Student: The target is a phage head-tail adapter protein from Lactobacillales, a family that helps connect the virus's DNA-filled head to its tail; the sequence may cover only one domain. The binder is an 88-residue minibinder.
Target sequence: MSLHKTIKNKRIQNAYNDGILGIVERRVKTDEYNTPIPGATYLKLLGTYPIRLQGIHSQDRYEFGSQNVTLERQVRIPLNLHIHSGMTAILNNDESVTYDIVKVFPDFTNNETELLLAKEGGYSDAKI
Starting binder: SEEEEEEESEEMQILRILTKLFQAYKNGDKEEWRRILEEELPKLSASAVEELKVHALDFAEKYIEDEAEREEAKELIEEYSALGLANQ
What does the binding site look like?

Tutor: It is mostly strands, edged by loops. Target Ile20, Leu43, Leu45, Pro50 and Ile90 offer nonpolar surface, while Arg27, Lys29 and Lys44 bring positive charge. The loop from Arg11 to Asn17 adds polar groups and exposed backbone. The starting binder uses helices 1 and 3: its Leu15 and Phe22 meet Ile20, its Glu11 hydrogen-bonds to the backbone of Leu45, and its Phe59 and Tyr63 lie against Pro50. Structures and binding outcomes here are all computed; none is a laboratory measurement.

Student: Take the variant with glutamate 51 to alanine, on helix 3, and glutamate 69 to tyrosine, on helix 4. How does it fare?

Tutor: Predicted binding is weaker, so the starting design remains the current lead. Glu51 only grazes target Lys44 and Leu45, and Glu69 only grazes Asn9; both replacements lose even that. The binder also shifts. Losing two negative charges near a lysine-bearing surface may contribute, but the substitutions aren't separated.

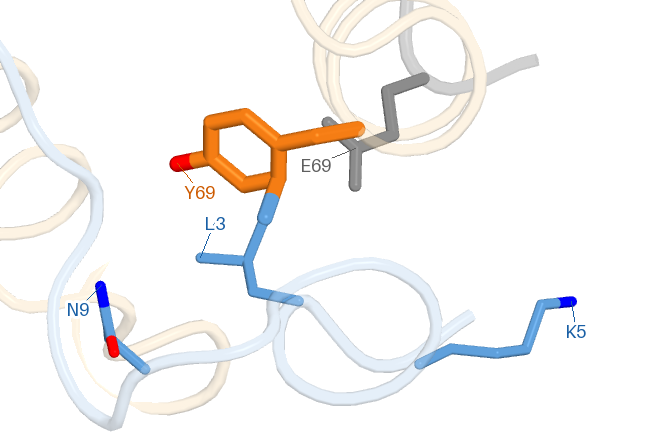
Close-up of glutamate 69 to tyrosine near target Leu3, Lys5 and Asn9, with the old side chain gray, the new one orange and the target's residues blue. Dashes in these pictures mark polar contacts in a single prediction; only those that persist from model to model count as bonds in the text.

Student: Next, lysine 26 to arginine near the end of helix 1, together with glutamate 65 to leucine in a loop?

Tutor: This pair is predicted to be damaging, and the lead stays put. Arg26 keeps Lys26's hydrogen bond to the backbone of target Asn17 but gives up Gln13. Leu65 loses a slight touch on Ile12. Elsewhere, binder Met12, Leu15 and Arg16 pick up contacts with Asn93 or Glu95, so the contacts don't clearly explain the loss.

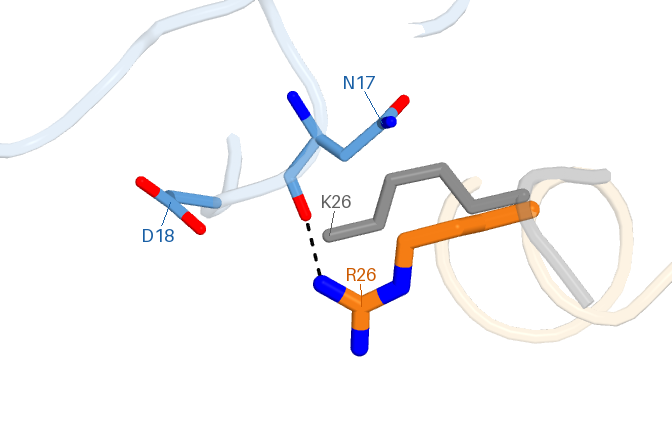
Close-up of lysine 26 to arginine near target Asn17 and Asp18, with the old binder laid onto the new pose.

Student: What about lysine 62 to methionine, on helix 3?

Tutor: The modelled interaction gets stronger, and Met62 is carried forward. Lys62 has no steady contact with the target, whereas Met62 reaches Tyr49, Pro50 and Pro78. A flexible nonpolar side chain probably suits that surface better than a charged one. The binder shifts too, and its Glu11 gains a salt bridge with target Lys44.

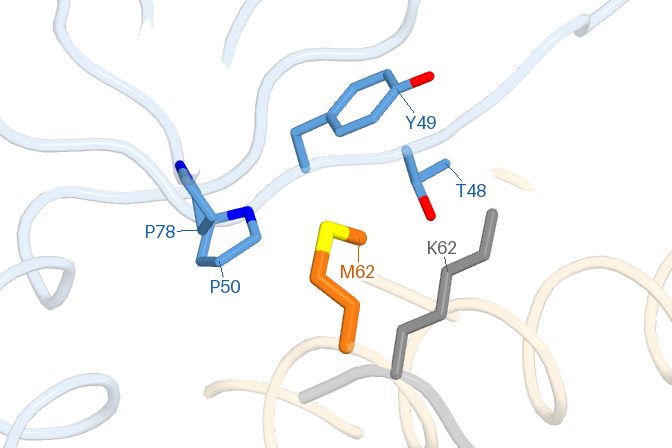
Close-up of lysine 62 to methionine near target Thr48, Tyr49, Pro50 and Pro78.

Student: On that lead, glutamate 11 to serine in helix 1?

Tutor: It is expected to enhance affinity, and becomes the current lead. This happens even though Glu11's salt bridge with target Lys44 disappears, along with its contacts to Tyr42 and Leu43. Ser11 still hydrogen-bonds to the backbone of Leu45. Its small size may let the binder settle differently: after a shift, Tyr63 touches Asn14 and hydrogen-bonds to Asn17.

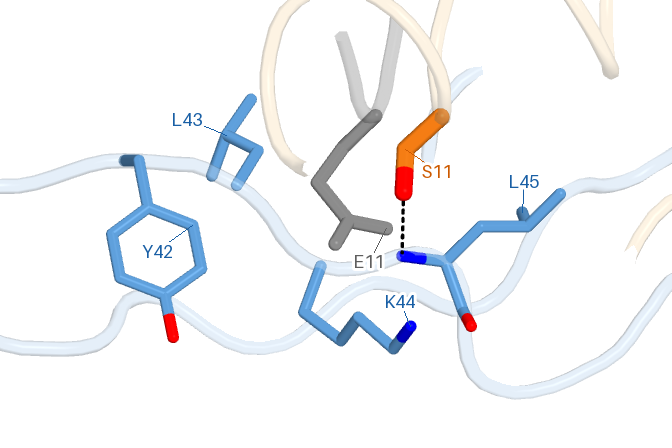
Close-up of glutamate 11 to serine near target Tyr42, Leu43, Lys44 and Leu45.

Student: Now glutamate 4 to aspartate, early in helix 1, with histidine 55 to isoleucine on helix 3?

Tutor: Predicted binding is far weaker; neither substitution is kept. In the lead, Glu4 has no steady contact, while His55 rests against target Leu45 and Gly47. The model doesn't settle on a reliable arrangement for the variant, so there are no new contacts to compare. Ile55 loses histidine's polarity, which may matter, but this pair can't prove it.

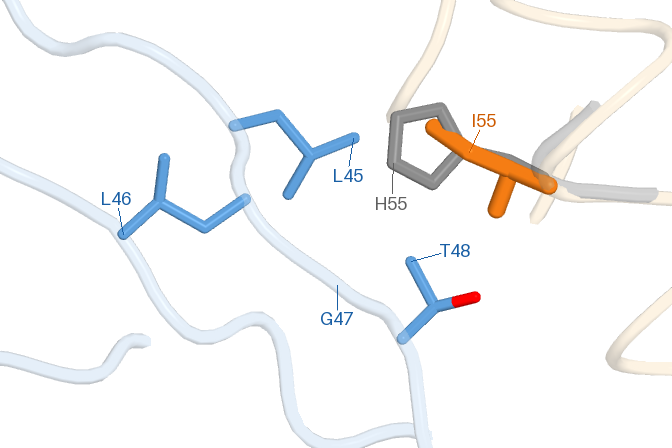
Close-up of histidine 55 to isoleucine near target Leu45, Leu46, Gly47 and Thr48, with the variant laid onto the earlier design's pose.

Student: Phenylalanine 59 to threonine, also on helix 3, by itself?

Tutor: This one is predicted to diminish binding severely, so Phe59 stays. Phe59 covers target Ile20, Thr48, Tyr49 and Pro50; Thr59 keeps only Pro50. In this setting, the smaller side chain probably leaves too much surface uncovered. The binder shifts, and Met62 loses Pro50 as well.

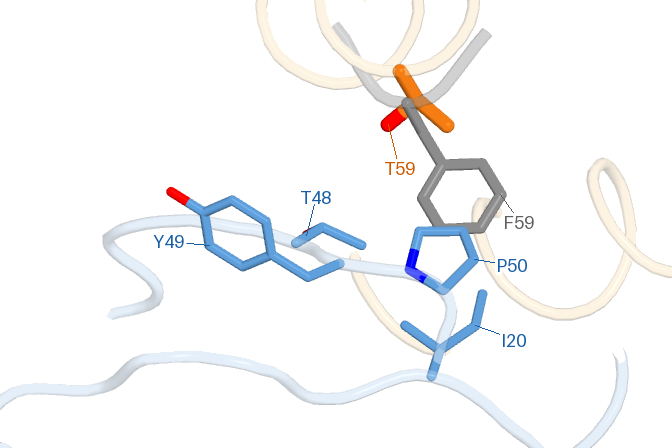
Close-up of phenylalanine 59 to threonine near target Ile20, Thr48, Tyr49 and Pro50.

Student: Tyrosine 63 to phenylalanine, near the end of helix 3, removes just a hydroxyl. Does that matter?

Tutor: By prediction it does: binding is weaker, and the lead keeps Tyr63. That tyrosine touches target Asn14, Tyr16, Asn17 and Pro50, and hydrogen-bonds to Asn17. Phe63 retains only Pro50. The missing hydroxyl is the likely reason, since phenylalanine's side chain can't form that hydrogen bond.

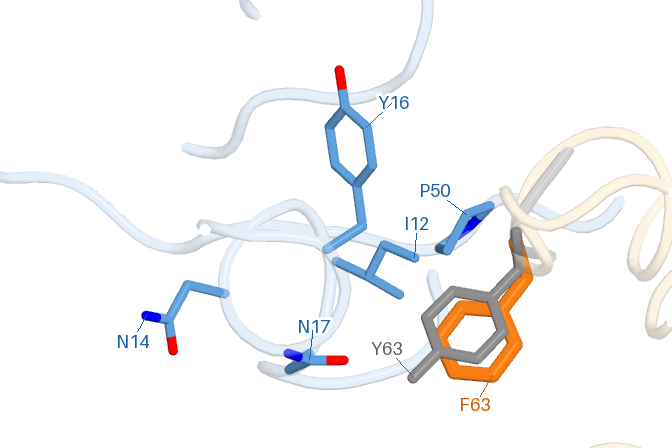
Close-up of tyrosine 63 to phenylalanine near target Ile12, Asn14, Tyr16, Asn17 and Pro50.

Student: And tyrosine 63 to arginine, which is polar but not aromatic?

Tutor: The variant is expected to reduce affinity, leaving the lead unchanged. Arg63 hydrogen-bonds to both Asn14 and Asn17 and still touches Pro50, yet it loses Tyr16. Hydrogen bonding alone therefore doesn't seem to be enough; the aromatic ring probably contributes too.

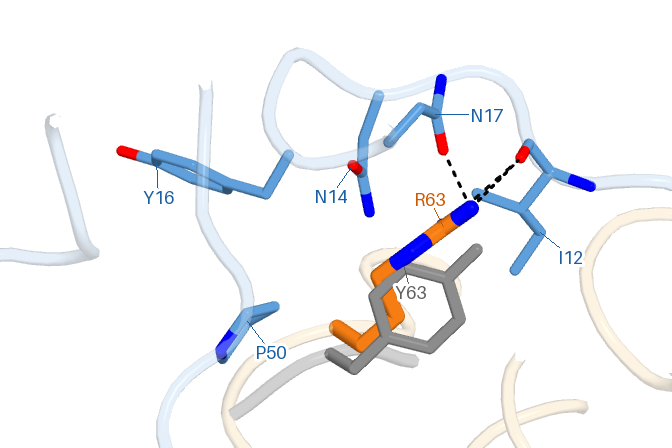
Close-up of tyrosine 63 to arginine near target Ile12, Asn14, Tyr16, Asn17 and Pro50.

Student: Suppose tyrosine 63 to phenylalanine is paired with glutamine 23 to alanine on helix 1?

Tutor: The modelled interaction gets weaker, and the lead holds. Residue 23 has no steady target contact before or after. Phe63 again keeps Pro50 but loses Asn14, Tyr16 and Asn17, consistent with a missing hydroxyl. Leu15 gains Leu45, which doesn't rescue the pair.

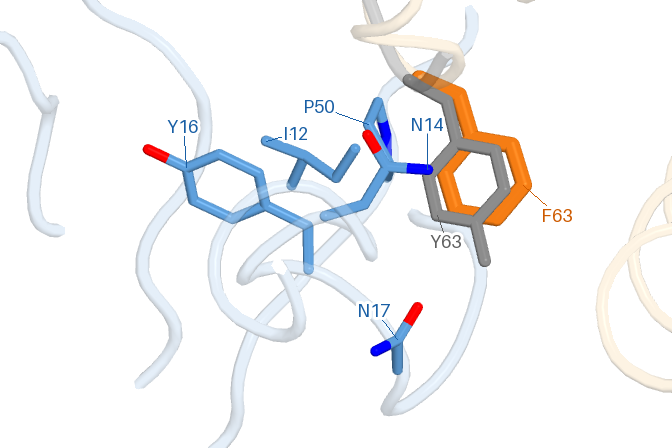
Close-up of tyrosine 63 to phenylalanine, in the variant that also carries glutamine 23 to alanine, near target Ile12, Asn14, Tyr16, Asn17 and Pro50.

Student: Phenylalanine 22 to histidine on helix 1, plus valine 54 to proline within helix 3?

Tutor: Together they are predicted to be highly damaging, so both are dropped. His22 gains a hydrogen bond to the backbone of target Tyr16 and keeps Asn17 and Ile20, but loses Gly19. Residue 54 never touches the target. Proline commonly disrupts helices, though, and may disturb its neighbors: His55 loses Leu45, and Phe59 loses Thr48 and Tyr49. The pair doesn't reveal what His22 does alone.

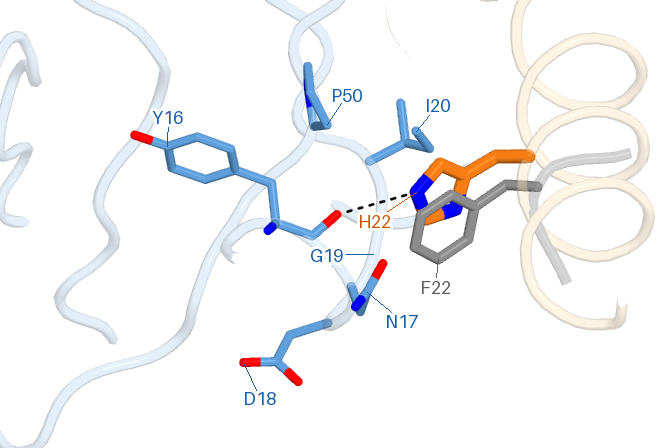
Close-up of phenylalanine 22 to histidine near target Tyr16, Asn17, Asp18, Gly19, Ile20 and Pro50.

Student: Then lysine 30 to valine on helix 2, with histidine 55 to proline on helix 3?

Tutor: Binding is predicted to be much weaker, and the lead survives. Lys30 and Val30 both lack steady target contacts. Pro55 loses His55's contacts with Leu45 and Gly47, while Phe59 and Met62 both lose Tyr49. A proline-disturbed helix could explain this, but the substitutions weren't tested separately.

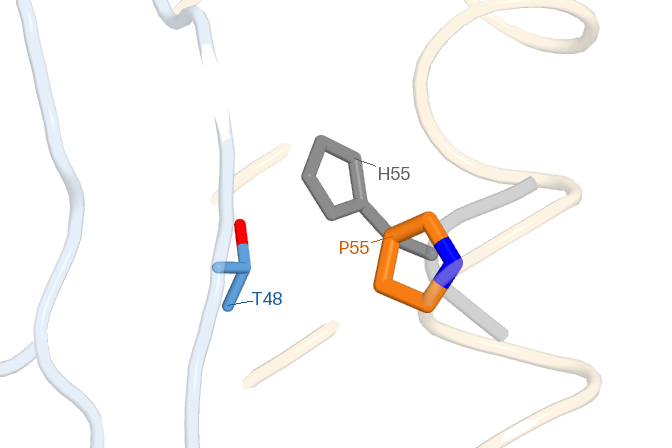
Close-up of histidine 55 to proline near target Thr48, with the old binder laid onto the new pose.

Student: Glutamate 8 to glycine and phenylalanine 22 to histidine, both on helix 1?

Tutor: This pair is predicted to boost binding, and both substitutions enter the current lead. His22 keeps Phe22's contacts with Asn17, Gly19 and Ile20 and adds a hydrogen bond to the backbone of Tyr16, plausibly because it is both aromatic and polar. Gly8 just brushes Tyr42 and Leu43. Nearby, Glu4 now touches Lys29 and hydrogen-bonds to Thr30. The credit belongs to the pair.

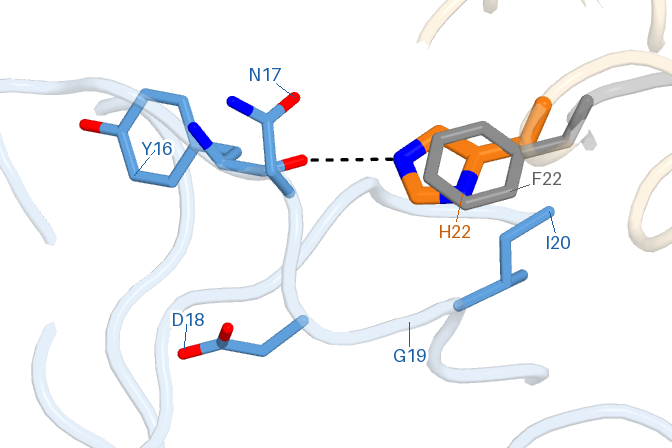
Close-up of phenylalanine 22 to histidine near target Tyr16, Asn17, Asp18, Gly19 and Ile20.

Student: With those in place, glutamate 4 to aspartate and phenylalanine 59 to threonine?

Tutor: Predicted binding is stronger, and the pair is carried forward. Asp4 retains all of Glu4's contacts: Lys29, Tyr42 and the hydrogen bonds to Thr30 and its backbone. Thr59 trades Phe59's broad contacts for a hydrogen bond to Thr48. Since threonine at 59 did badly in an earlier background, its effect seems to depend on its surroundings; the contacts don't show exactly why.

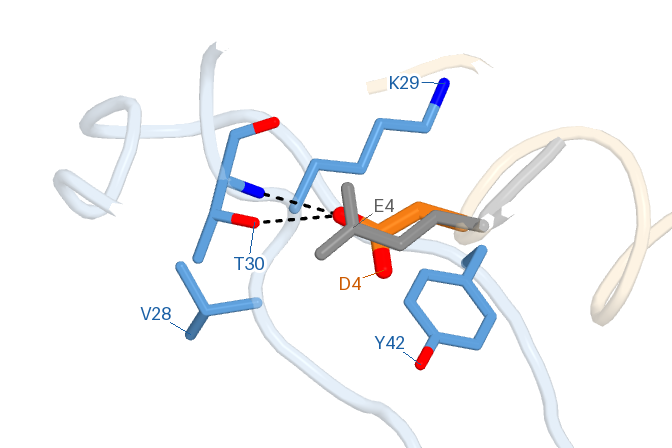
Close-up of glutamate 4 to aspartate near target Val28, Lys29, Thr30 and Tyr42.

Student: What does leucine 18 to isoleucine do, in the middle of helix 1?

Tutor: It is predicted to be tolerated, with binding essentially unchanged, so the lead keeps Leu18. Ile18 still touches Thr48 and adds Ile20. Elsewhere, Thr59 gains Pro50, but Tyr63 loses Asn14 and Tyr16. The two side chains are similarly sized and nonpolar, which fits the small effect.

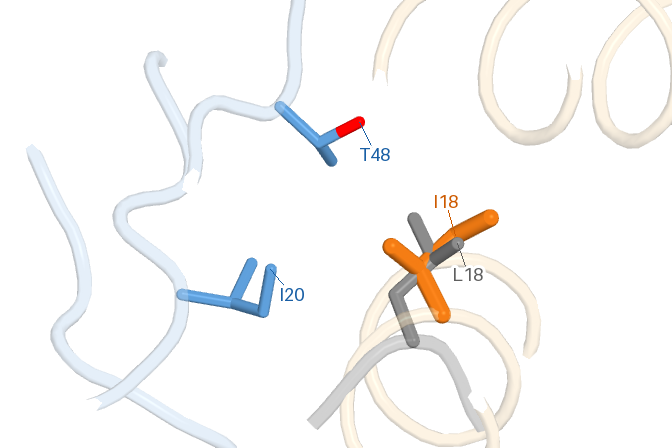
Close-up of leucine 18 to isoleucine near target Ile20 and Thr48.

Student: Tyrosine 63 to lysine, combined with glutamate 65 to phenylalanine in the following loop?

Tutor: The variant is expected to reduce affinity sharply, and the lead stands. Lys63 keeps only Pro50, losing the hydrogen bond to Asn17. Phe65 touches Ile12, Asn14 and Ala15, but Glu65's hydrogen bonds to Asn14 and the backbone of Ala15 are gone. Replacing polar Glu65 with a nonpolar ring may hurt, as may losing tyrosine's ring; their shares are unknown.

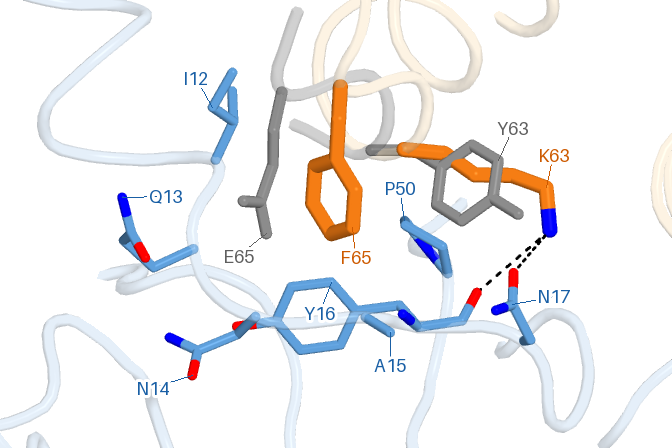
Close-up of tyrosine 63 to lysine and glutamate 65 to phenylalanine near target Ile12, Gln13, Asn14, Ala15, Tyr16, Asn17 and Pro50.

Student: Glutamate 7 to tryptophan and isoleucine 14 to tyrosine, both on helix 1?

Tutor: The pair is predicted to be severely damaging, so neither is kept. Glu7 forms salt bridges with target Arg27 and Lys44 and hydrogen-bonds to Tyr42; Ile14 touches Leu45. The variant yields no dependable modelled arrangement. Tryptophan can't replace glutamate's negative charge, a likely part of the problem, though Tyr14 may contribute.

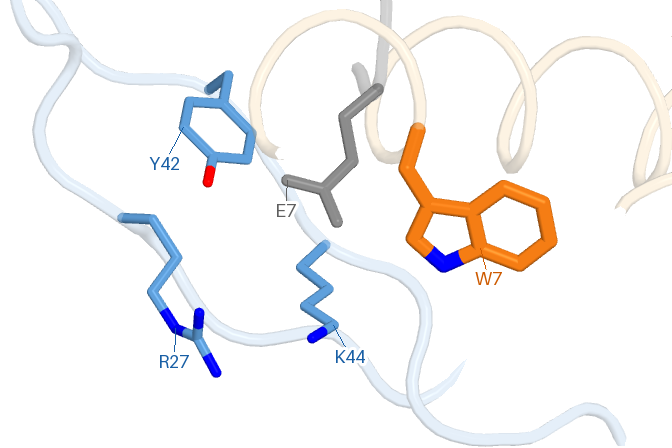
Close-up of glutamate 7 to tryptophan near target Arg27, Tyr42 and Lys44.

Student: Serine 11 to tyrosine, as a single substitution?

Tutor: Predicted binding falls dramatically, and Ser11 remains. It touches Lys44 and Leu45 and hydrogen-bonds to the backbone of Leu45. With Tyr11, the model finds no trustworthy placement. The much larger side chain is probably too bulky for this spot.

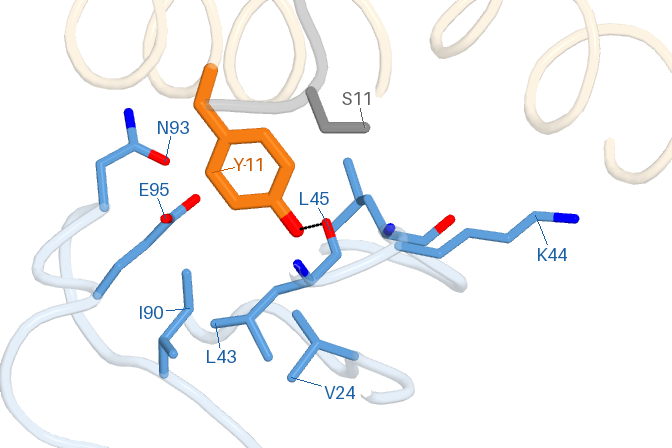
Close-up of serine 11 to tyrosine near target Val24, Leu43, Lys44, Leu45, Ile90, Asn93 and Glu95.

Student: Finally, aspartate 4 to tyrosine on helix 1, with glutamate 51 to isoleucine on helix 3?

Tutor: The modelled interaction gets far weaker, so the lead is unchanged. Asp4 touches Lys29 and Tyr42 and hydrogen-bonds to Thr30, while Glu51 has a salt bridge with Lys44. No reliable arrangement emerges for the variant. Removing two negative charges opposite lysines probably hurts, but the pair can't divide the blame.

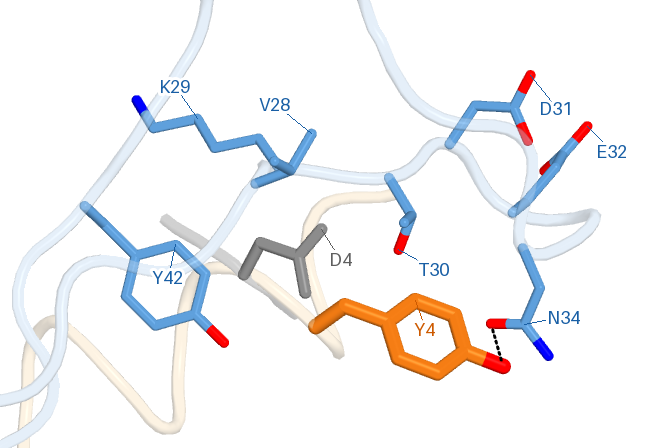
Close-up of aspartate 4 to tyrosine near target Val28, Lys29, Thr30, Asp31, Glu32, Asn34 and Tyr42.

Student: Which design finishes as the best?

Tutor: The one carrying Asp4, Gly8, Ser11, His22, Thr59 and Met62. Its predicted binding is far stronger than the starting design's.
Final binder: SEEDEEEGSESMQILRILTKLHQAYKNGDKEEWRRILEEELPKLSASAVEELKVHALDTAEMYIEDEAEREEAKELIEEYSALGLANQ

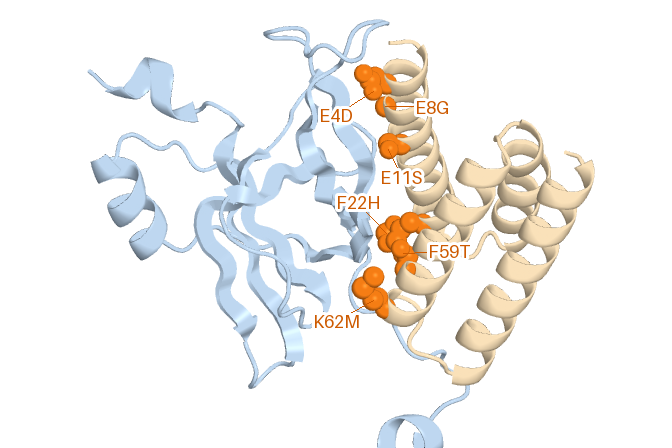
The whole final complex, with the target pale blue, the binder pale orange, and the side chains that differ from the start shown as orange spheres.

Student: What does this target want from a binder?

Tutor: The predictions favor negative side chains facing its positive patch: Asp4 near Lys29, Glu7 near Arg27 and Lys44, and Glu51 near Lys44. Swapping these for uncharged residues came out worse, though always in pairs. Position 11 favors a small polar residue: serine improves on glutamate, and tyrosine fails.

Position 63 has the clearest requirement, an aromatic ring with a hydroxyl. Phenylalanine, arginine and lysine all do worse, the last only in a pair. Position 62 favors nonpolar methionine against Tyr49, Pro50 and Pro78, and position 18 accepts leucine or isoleucine.

Some lessons are conditional. His22 succeeds alongside Gly8 but not alongside Pro54. Thr59 fails in one background and belongs to an improvement in another. His55 looks worth keeping near Leu45, Gly47 and Thr48, although isoleucine and proline there were tested only with other changes. Glu65 also looks worth keeping beside Asn14 and Ala15, with the same caution.

So the predictions advise against bulk at 11, loss of either the ring or the hydroxyl at 63, and loss of negative charge opposite the lysines. They also suggest caution with proline inside helix 3, and with assuming that a substitution will behave the same way in every background.